# Reading side-chain swaps in a minibinder

The target is a gluconate 2-dehydrogenase subunit 3 family protein from Chloroflexota.

Target sequence: MDVKTMTTTNEILSADQRALLSAALNCIIPAQGEMPAAGDLDIGGFVESVAAGNAESRRRLLEGLVQIQLVAAEQGGDFQALPADAQMDALRAVESSASEFFQYLVTQTYRGYYTNETVTSLLSYRAPNRQDYDPLPFDDSLLEPVRQRGQIWVPTNG

Starting binder, a 63-residue minibinder: QSLLERLQKLLKEDQKAAVAAVKEMFLNLDNGGYTPEEIKAIFRMSRLIAKEKGYEPPFSPDR

Every structure and effect described here comes from computation, not from experiment.

## 1. Mutant S46A

Q: Ser46, in the binder's third helix, lies against target Tyr114 and forms a backbone hydrogen bond with it. How does S46A change predicted binding?

A: It boosts predicted binding, and this mutant becomes the running best. Ala46 makes the same contacts as the serine, so these do not explain the gain. Alanine may steady the helix and sit more comfortably against an aromatic ring.

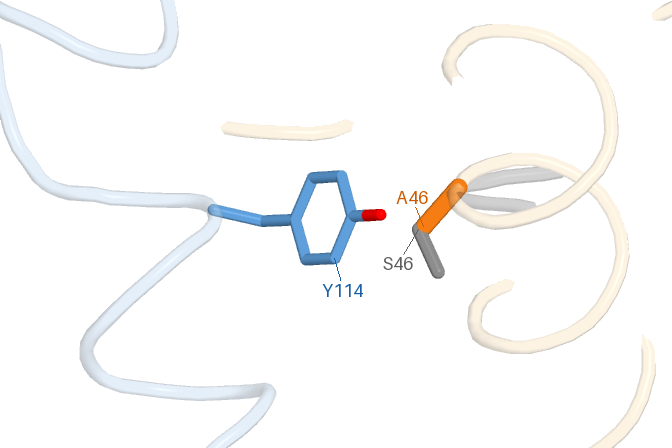
S46A beside target Tyr114, with the old side chain gray, the new one orange and target residues blue. The close-ups each come from a single predicted structure, whose polar contacts are dashed; the description keeps to bonds found in a majority of the models.

## 2. Mutant S2Y, K12W

Q: Binder Ser2 has no lasting target contact, while Lys12, in the first helix, rests on target Phe138. With S2Y and K12W, does predicted binding drop?

A: Yes, it drops, and the mutant is set aside. Tyr2 finds no partner, and Trp12 only grazes target Arg130 and Asp132. Losing Phe138 may matter, but the swaps are not tested separately.

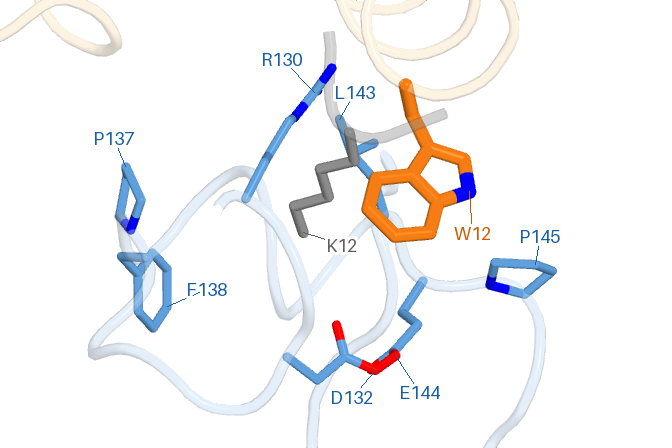
K12W among target residues including Arg130, Asp132 and Phe138.

## 3. Mutant I49K, E56R

Q: Binder Ile49, in the third helix, leans on target Leu123, and loop residue Glu56 brushes target Gln32. Suppose I49K and E56R were present. Would the binder be predicted to bind more poorly?

A: Yes, far more poorly, so neither swap is kept. The complex cannot be modelled reliably, leaving no new contacts to read. A charged lysine plausibly makes a poor neighbor for leucine, though the charge reversal at 56 could also contribute.

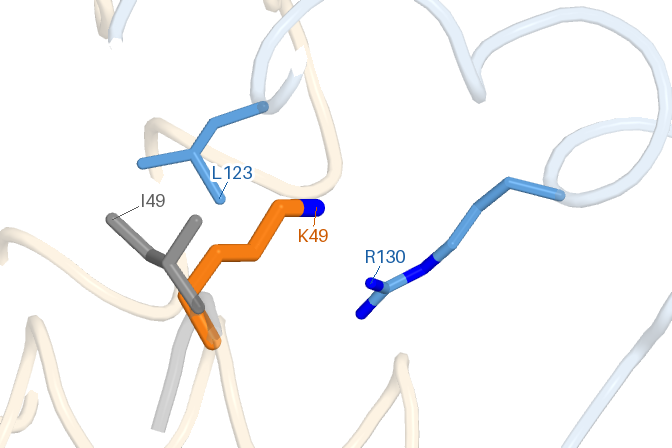
I49K laid onto the earlier pose, near target Leu123 and Arg130.

## 4. Mutant K23N

Q: Lys23, in the binder's second helix, lies along target Thr115 and Thr120 and forms a salt bridge with Glu117. Does K23N weaken predicted binding?

A: Yes, greatly, and Lys23 stays. Asn23 still meets Thr120 and hydrogen-bonds to the backbone of target Tyr114, but loses Thr115 and the salt bridge. Binder Lys16 and Val19 also lose contacts. A short, neutral amide probably cannot replace lysine's combination of reach and charge.

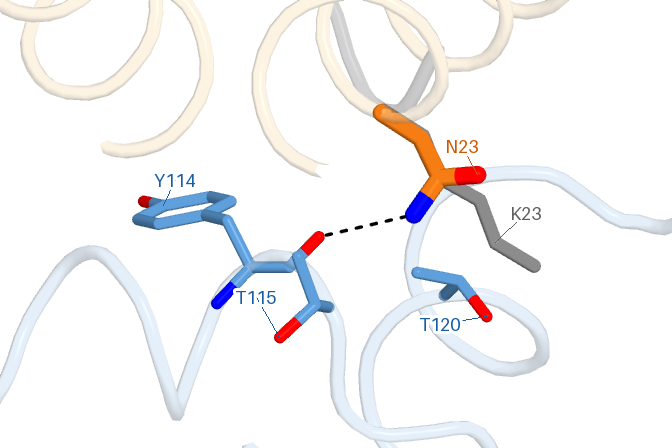
K23N with target Tyr114, Thr115 and Thr120.

## 5. Mutant K23T, A46F

Q: Binder Lys23 pairs with target Glu117, and binder Ala46 sits against target Tyr114. What do K23T and A46F do to predicted binding?

A: They erode it severely, and both are discarded. No dependable model of the complex emerges. Threonine, like asparagine, is short and uncharged, which might be enough to explain the loss. Phenylalanine may also crowd Tyr114, but its own effect is unknown.

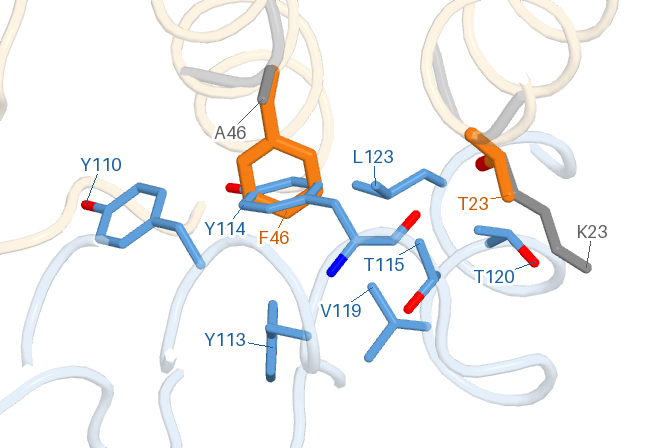
K23T and A46F laid onto the earlier pose, near target residues including Tyr114, Thr115 and Thr120.

## 6. Mutant F26E, K53L

Q: Binder Phe26, in the second helix, rests against target Arg111 and Tyr114. Lys53, in the third, forms a salt bridge with target Glu34, hydrogen-bonds to the Leu122 backbone and touches Leu123. With F26E and K53L, does predicted binding fall?

A: Yes, it falls steeply, and the running best is unchanged. The binder's placement becomes too uncertain to inspect. One swap replaces a ring with a charge, and the other removes the amino group behind lysine's polar bonds. Either could be responsible.

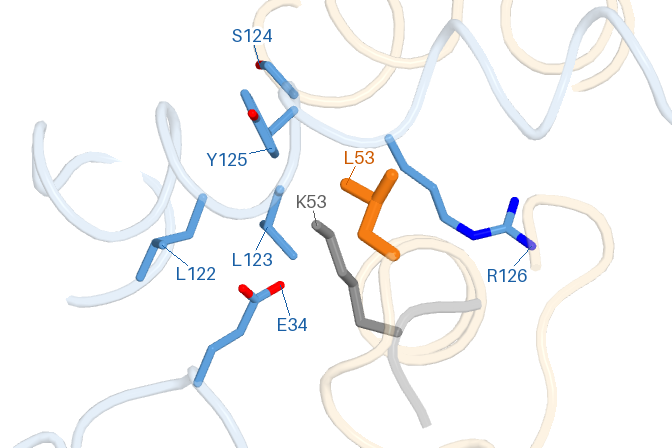
K53L laid onto the earlier pose, near target Glu34 and the stretch from Leu122 to Arg126.

## 7. Mutant F43N

Q: Phe43, in the binder's third helix, covers target Thr107 and Tyr110. If F43N were present, would this be a poorer binder in the prediction?

A: Yes, a poorer one, and the swap is dropped. Asn43 holds no persistent contact, and a new salt bridge from binder Glu38 to target Arg149 does not compensate. In this design, the smaller side chain seems to leave that patch uncovered.

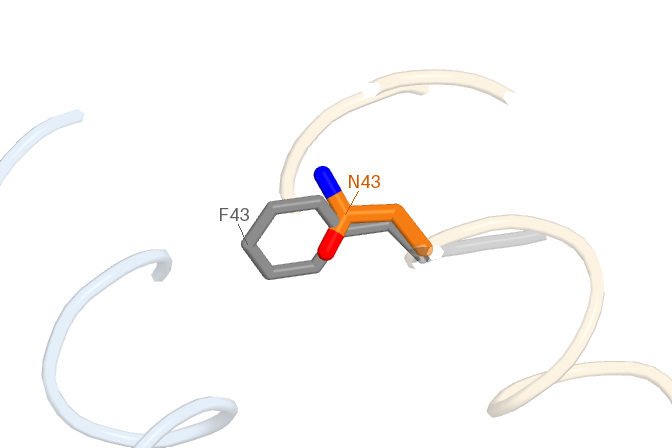
F43N, with no target residue close enough to be drawn.

## 8. Mutant L11E, D30S

Q: Binder Leu11, in the first helix, skims target Arg130, and Asp30, in the second, forms a salt bridge with target Arg111. Do L11E and D30S weaken predicted binding?

A: Yes, sharply, so neither is carried forward. Glu11 stays clear of the target, Ser30 hardly reaches Arg111, and binder Ala46 loses its hydrogen bond to target Tyr114. The missing salt bridge is a likely cause, although L11E could also unsettle the binder's fold.

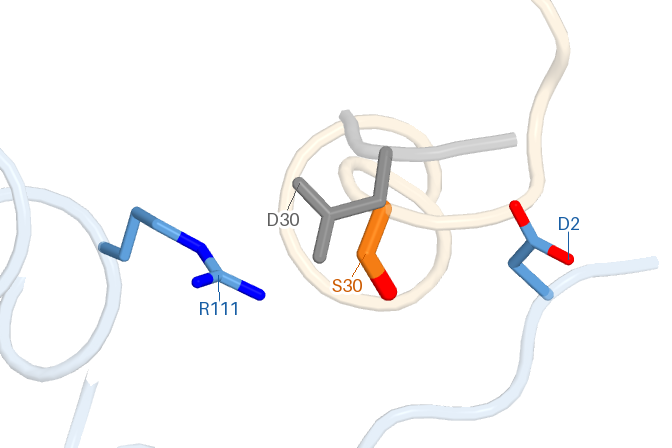
D30S with target Asp2 and Arg111.

## 9. Mutant F43M, A50Y

Q: In the binder's third helix, Phe43 contacts target Thr107 and Tyr110, while Ala50 only just reaches target Tyr114 and Leu123. How do F43M and A50Y alter predicted binding?

A: They boost it, and this mutant becomes the running best. Met43 retains the old partners and adds target Val106. Tyr50 extends to target Ile29 and Met35, while binder Tyr55 gives up Ile29 and Tyr113. Fuller coverage of this nonpolar surface probably helps, but neither swap can take sole credit.

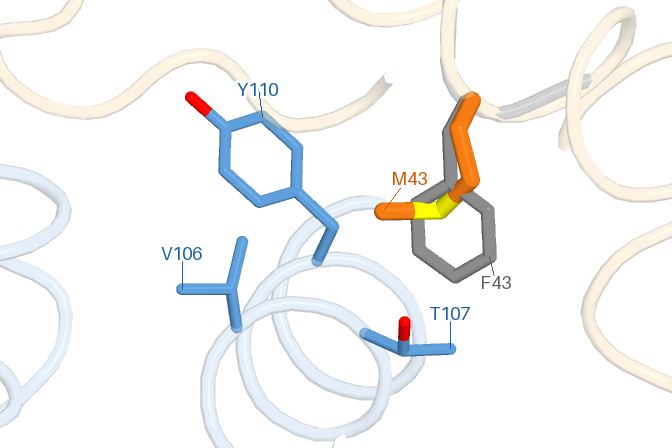
F43M with target Val106, Thr107 and Tyr110.

## 10. Mutant Q15F

Q: Gln15, in the binder's second helix, hydrogen-bonds to the backbone of target Leu123. Does predicted binding drop in the Q15F mutant?

A: No, it holds about steady, and the swap is not adopted. Phe15 lies against Leu123 instead of bonding to it, and contacts elsewhere are both gained and lost. Nonpolar contact apparently makes up for the hydrogen bond.

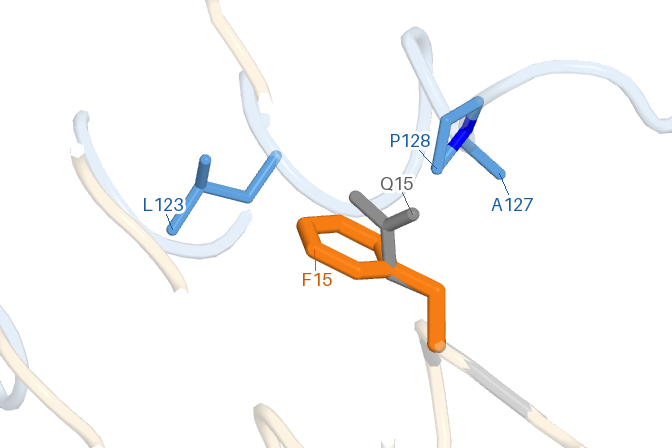
Q15F with target Leu123, Ala127 and Pro128.

## 11. Mutant G33D, P57M

Q: Both positions lie in binder loops: Gly33 has no regular target partner, and Pro57 brushes target Tyr110. Suppose G33D and P57M were present. Would predicted binding be poorer?

A: No, it is better, and this mutant becomes the running best. Asp33 remains off the interface, whereas Met57 nestles among target Ile29, Tyr110 and Tyr114. Binder Val22 and Arg47 also gain contacts with Tyr114 and Tyr110, respectively. The long, flexible methionine probably fills space that proline cannot, though a contribution from Asp33 is not excluded.

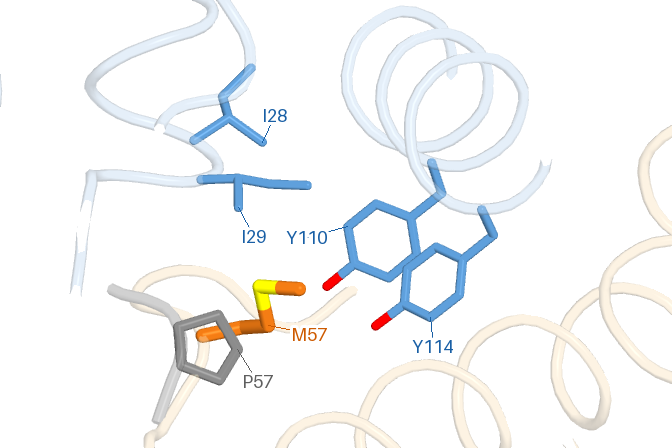
P57M with target Ile28, Ile29, Tyr110 and Tyr114.

## 12. Mutant Q15R, M43F

Q: Binder Gln15 now hydrogen-bonds to target Arg126 as well as the Leu123 backbone, and Met43 spans target Val106, Thr107 and Tyr110. Do Q15R and M43F weaken predicted binding?

A: No, it looks largely unaffected, and the running best stands. Arg15 keeps the backbone bond and touches target Ser124, but brings its positive charge near Arg126. Phe43 loses Val106. Unless the swaps offset each other, restoring phenylalanine costs little, hinting that Tyr50 mattered more than Met43 in mutant 9.

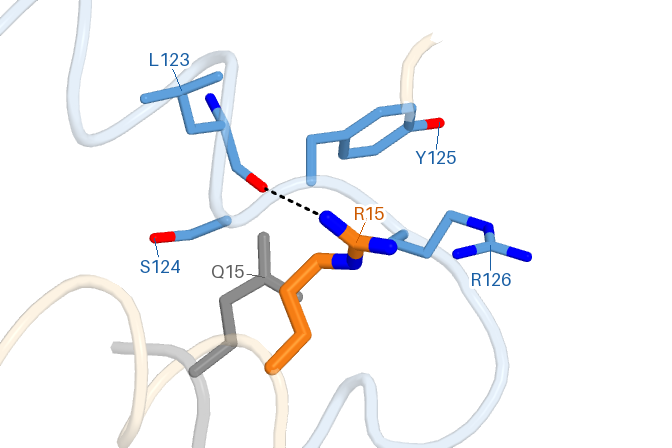
Q15R with target Leu123, Ser124, Tyr125 and Arg126.

## 13. Mutant F26W, L27I

Q: In the binder's second helix, Phe26 meets target Tyr110, Arg111 and Tyr114, and Leu27 touches target Thr115. What is the predicted effect of F26W and L27I on binding?

A: They erode it heavily and are not kept. Both new residues retain the old partners, and Trp26 adds a backbone hydrogen bond with Arg111, so local contacts do not explain the loss. The binder does shift, separating its Val22 from target Tyr114 and its Met43 from target Val106. A larger ring or a branch near the backbone may disturb a close fit.

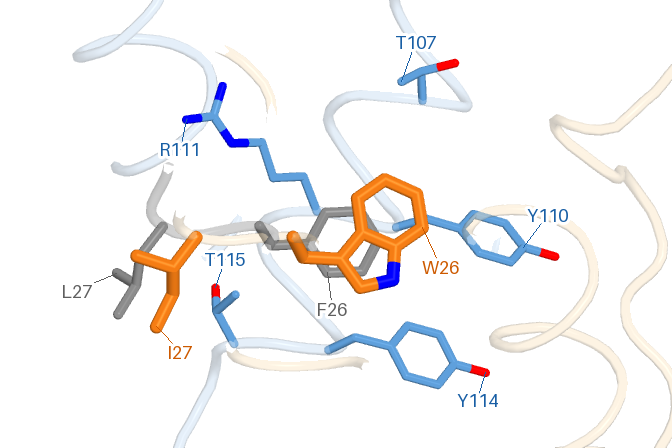
F26W and L27I with target Thr107, Tyr110, Arg111, Tyr114 and Thr115.

## 14. Mutant R6F, M25I

Q: Binder Arg6 and Met25, in the first and second helices, have no lasting hold on the target. With R6F and M25I, does predicted binding decline?

A: No, it stays about level, and the running best remains. Neither new residue engages the target, which probably explains the indifference. The salt bridge from binder Lys23 to target Glu117 disappears without evident cost, suggesting that lysine's value goes beyond that bond.

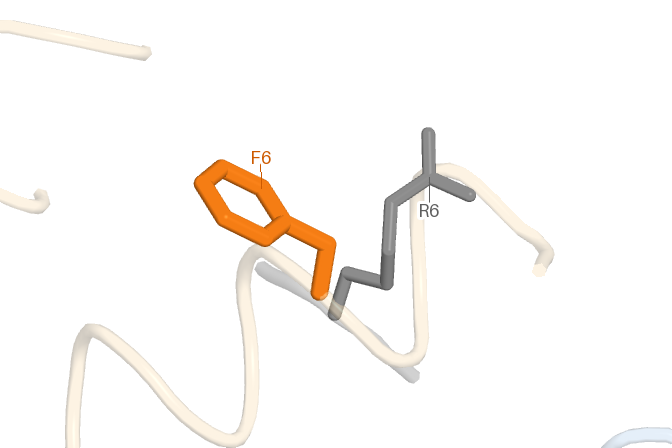
R6F, with no target residue near enough to be drawn.

## 15. Mutant E13Q, L29G

Q: Binder Glu13, in the first helix, sits off the interface, while Leu29, in the second, lies against target Arg111. Would E13Q and L29G make this a poorer predicted binder?

A: Yes, a poorer one, and both are left behind. Gln13 picks up target Leu136, but Gly29 scarcely meets Arg111, and binder Pro58 loses its backbone hydrogen bond to target Arg92. Glycine is the likelier culprit, since it removes a side chain and tends to loosen helices.

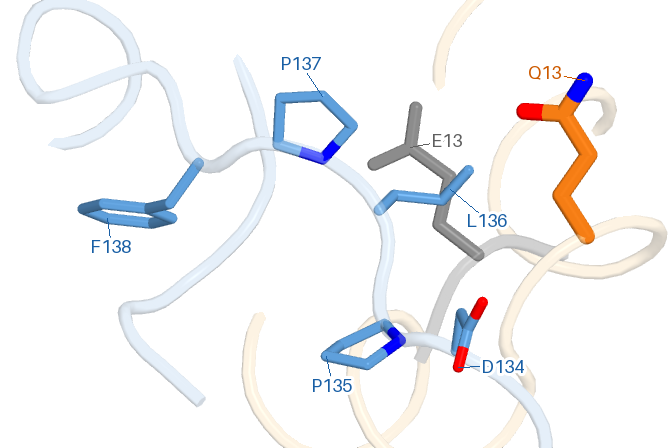
E13Q with target residues Asp134 through Phe138.

## 16. Mutant E13V, M43N

Q: Binder Glu13 has no stable target contact, and Met43 covers target Val106, Thr107 and Tyr110. Do E13V and M43N weaken predicted binding?

A: No, it looks about the same, and the swaps are not retained. Val13 makes no contact. Asn43 hydrogen-bonds to Thr107 and still meets Tyr110, while binder Pro61 takes over Val106. Asparagine is costly in mutant 7 but tolerated here, perhaps because Tyr50 and Met57 now support the interface nearby.

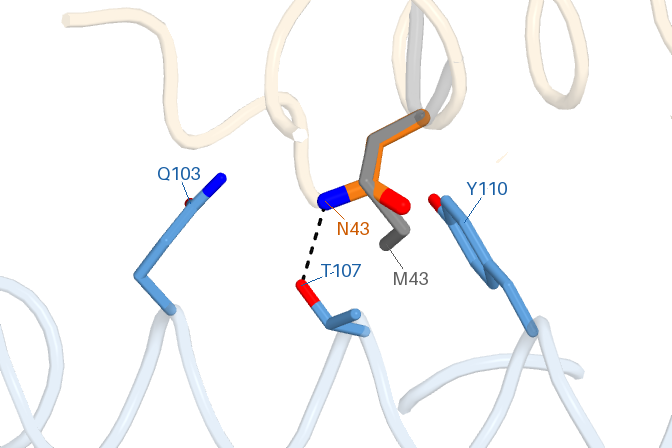
M43N with target Gln103, Thr107 and Tyr110.

## What this target wants from a binder

The overall best is mutant 11, which carries G33D, F43M, S46A, A50Y and P57M. It is predicted to bind far better than the starting design, with a confidently modelled interface.

Final sequence: QSLLERLQKLLKEDQKAAVAAVKEMFLNLDNGDYTPEEIKAIMRMARLIYKEKGYEMPFSPDR

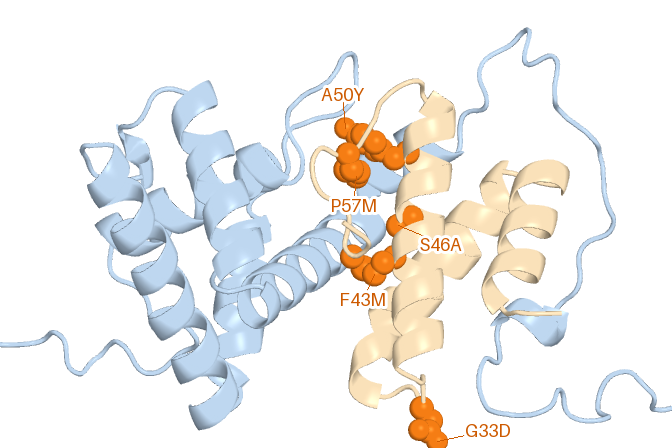
The final complex, with the target pale blue, the binder pale orange and side chains that differ from the start as orange spheres.

The predictions favor close nonpolar coverage of target Tyr110, Tyr114, Ile29 and Met35. The binder supplies it with phenylalanine at 26, a small alanine at 46, tyrosine at 50 and a flexible methionine at 57. Binder Ile49 covers target Leu123, and Leu29 lies along target Arg111. Binder Pro58 and Phe59 occupy a further patch around target Met88, though neither is tested by a swap.

Around this core, the predictions favor complementary charges: binder Lys23 near target Glu117, Asp30 against Arg111 and Lys53 against Glu34. Only Lys23 is tested alone, and its length may count alongside its charge. Binder position 15 is tolerant, as is 43 in the later designs.

The changes to avoid are those that accompany predicted losses: a short, neutral residue at 23, removal of the charge at 30 or 53, a charge at 26 or 49, extra bulk at 26 or 46, and glycine at 29. Most come from paired swaps, so the blame is provisional.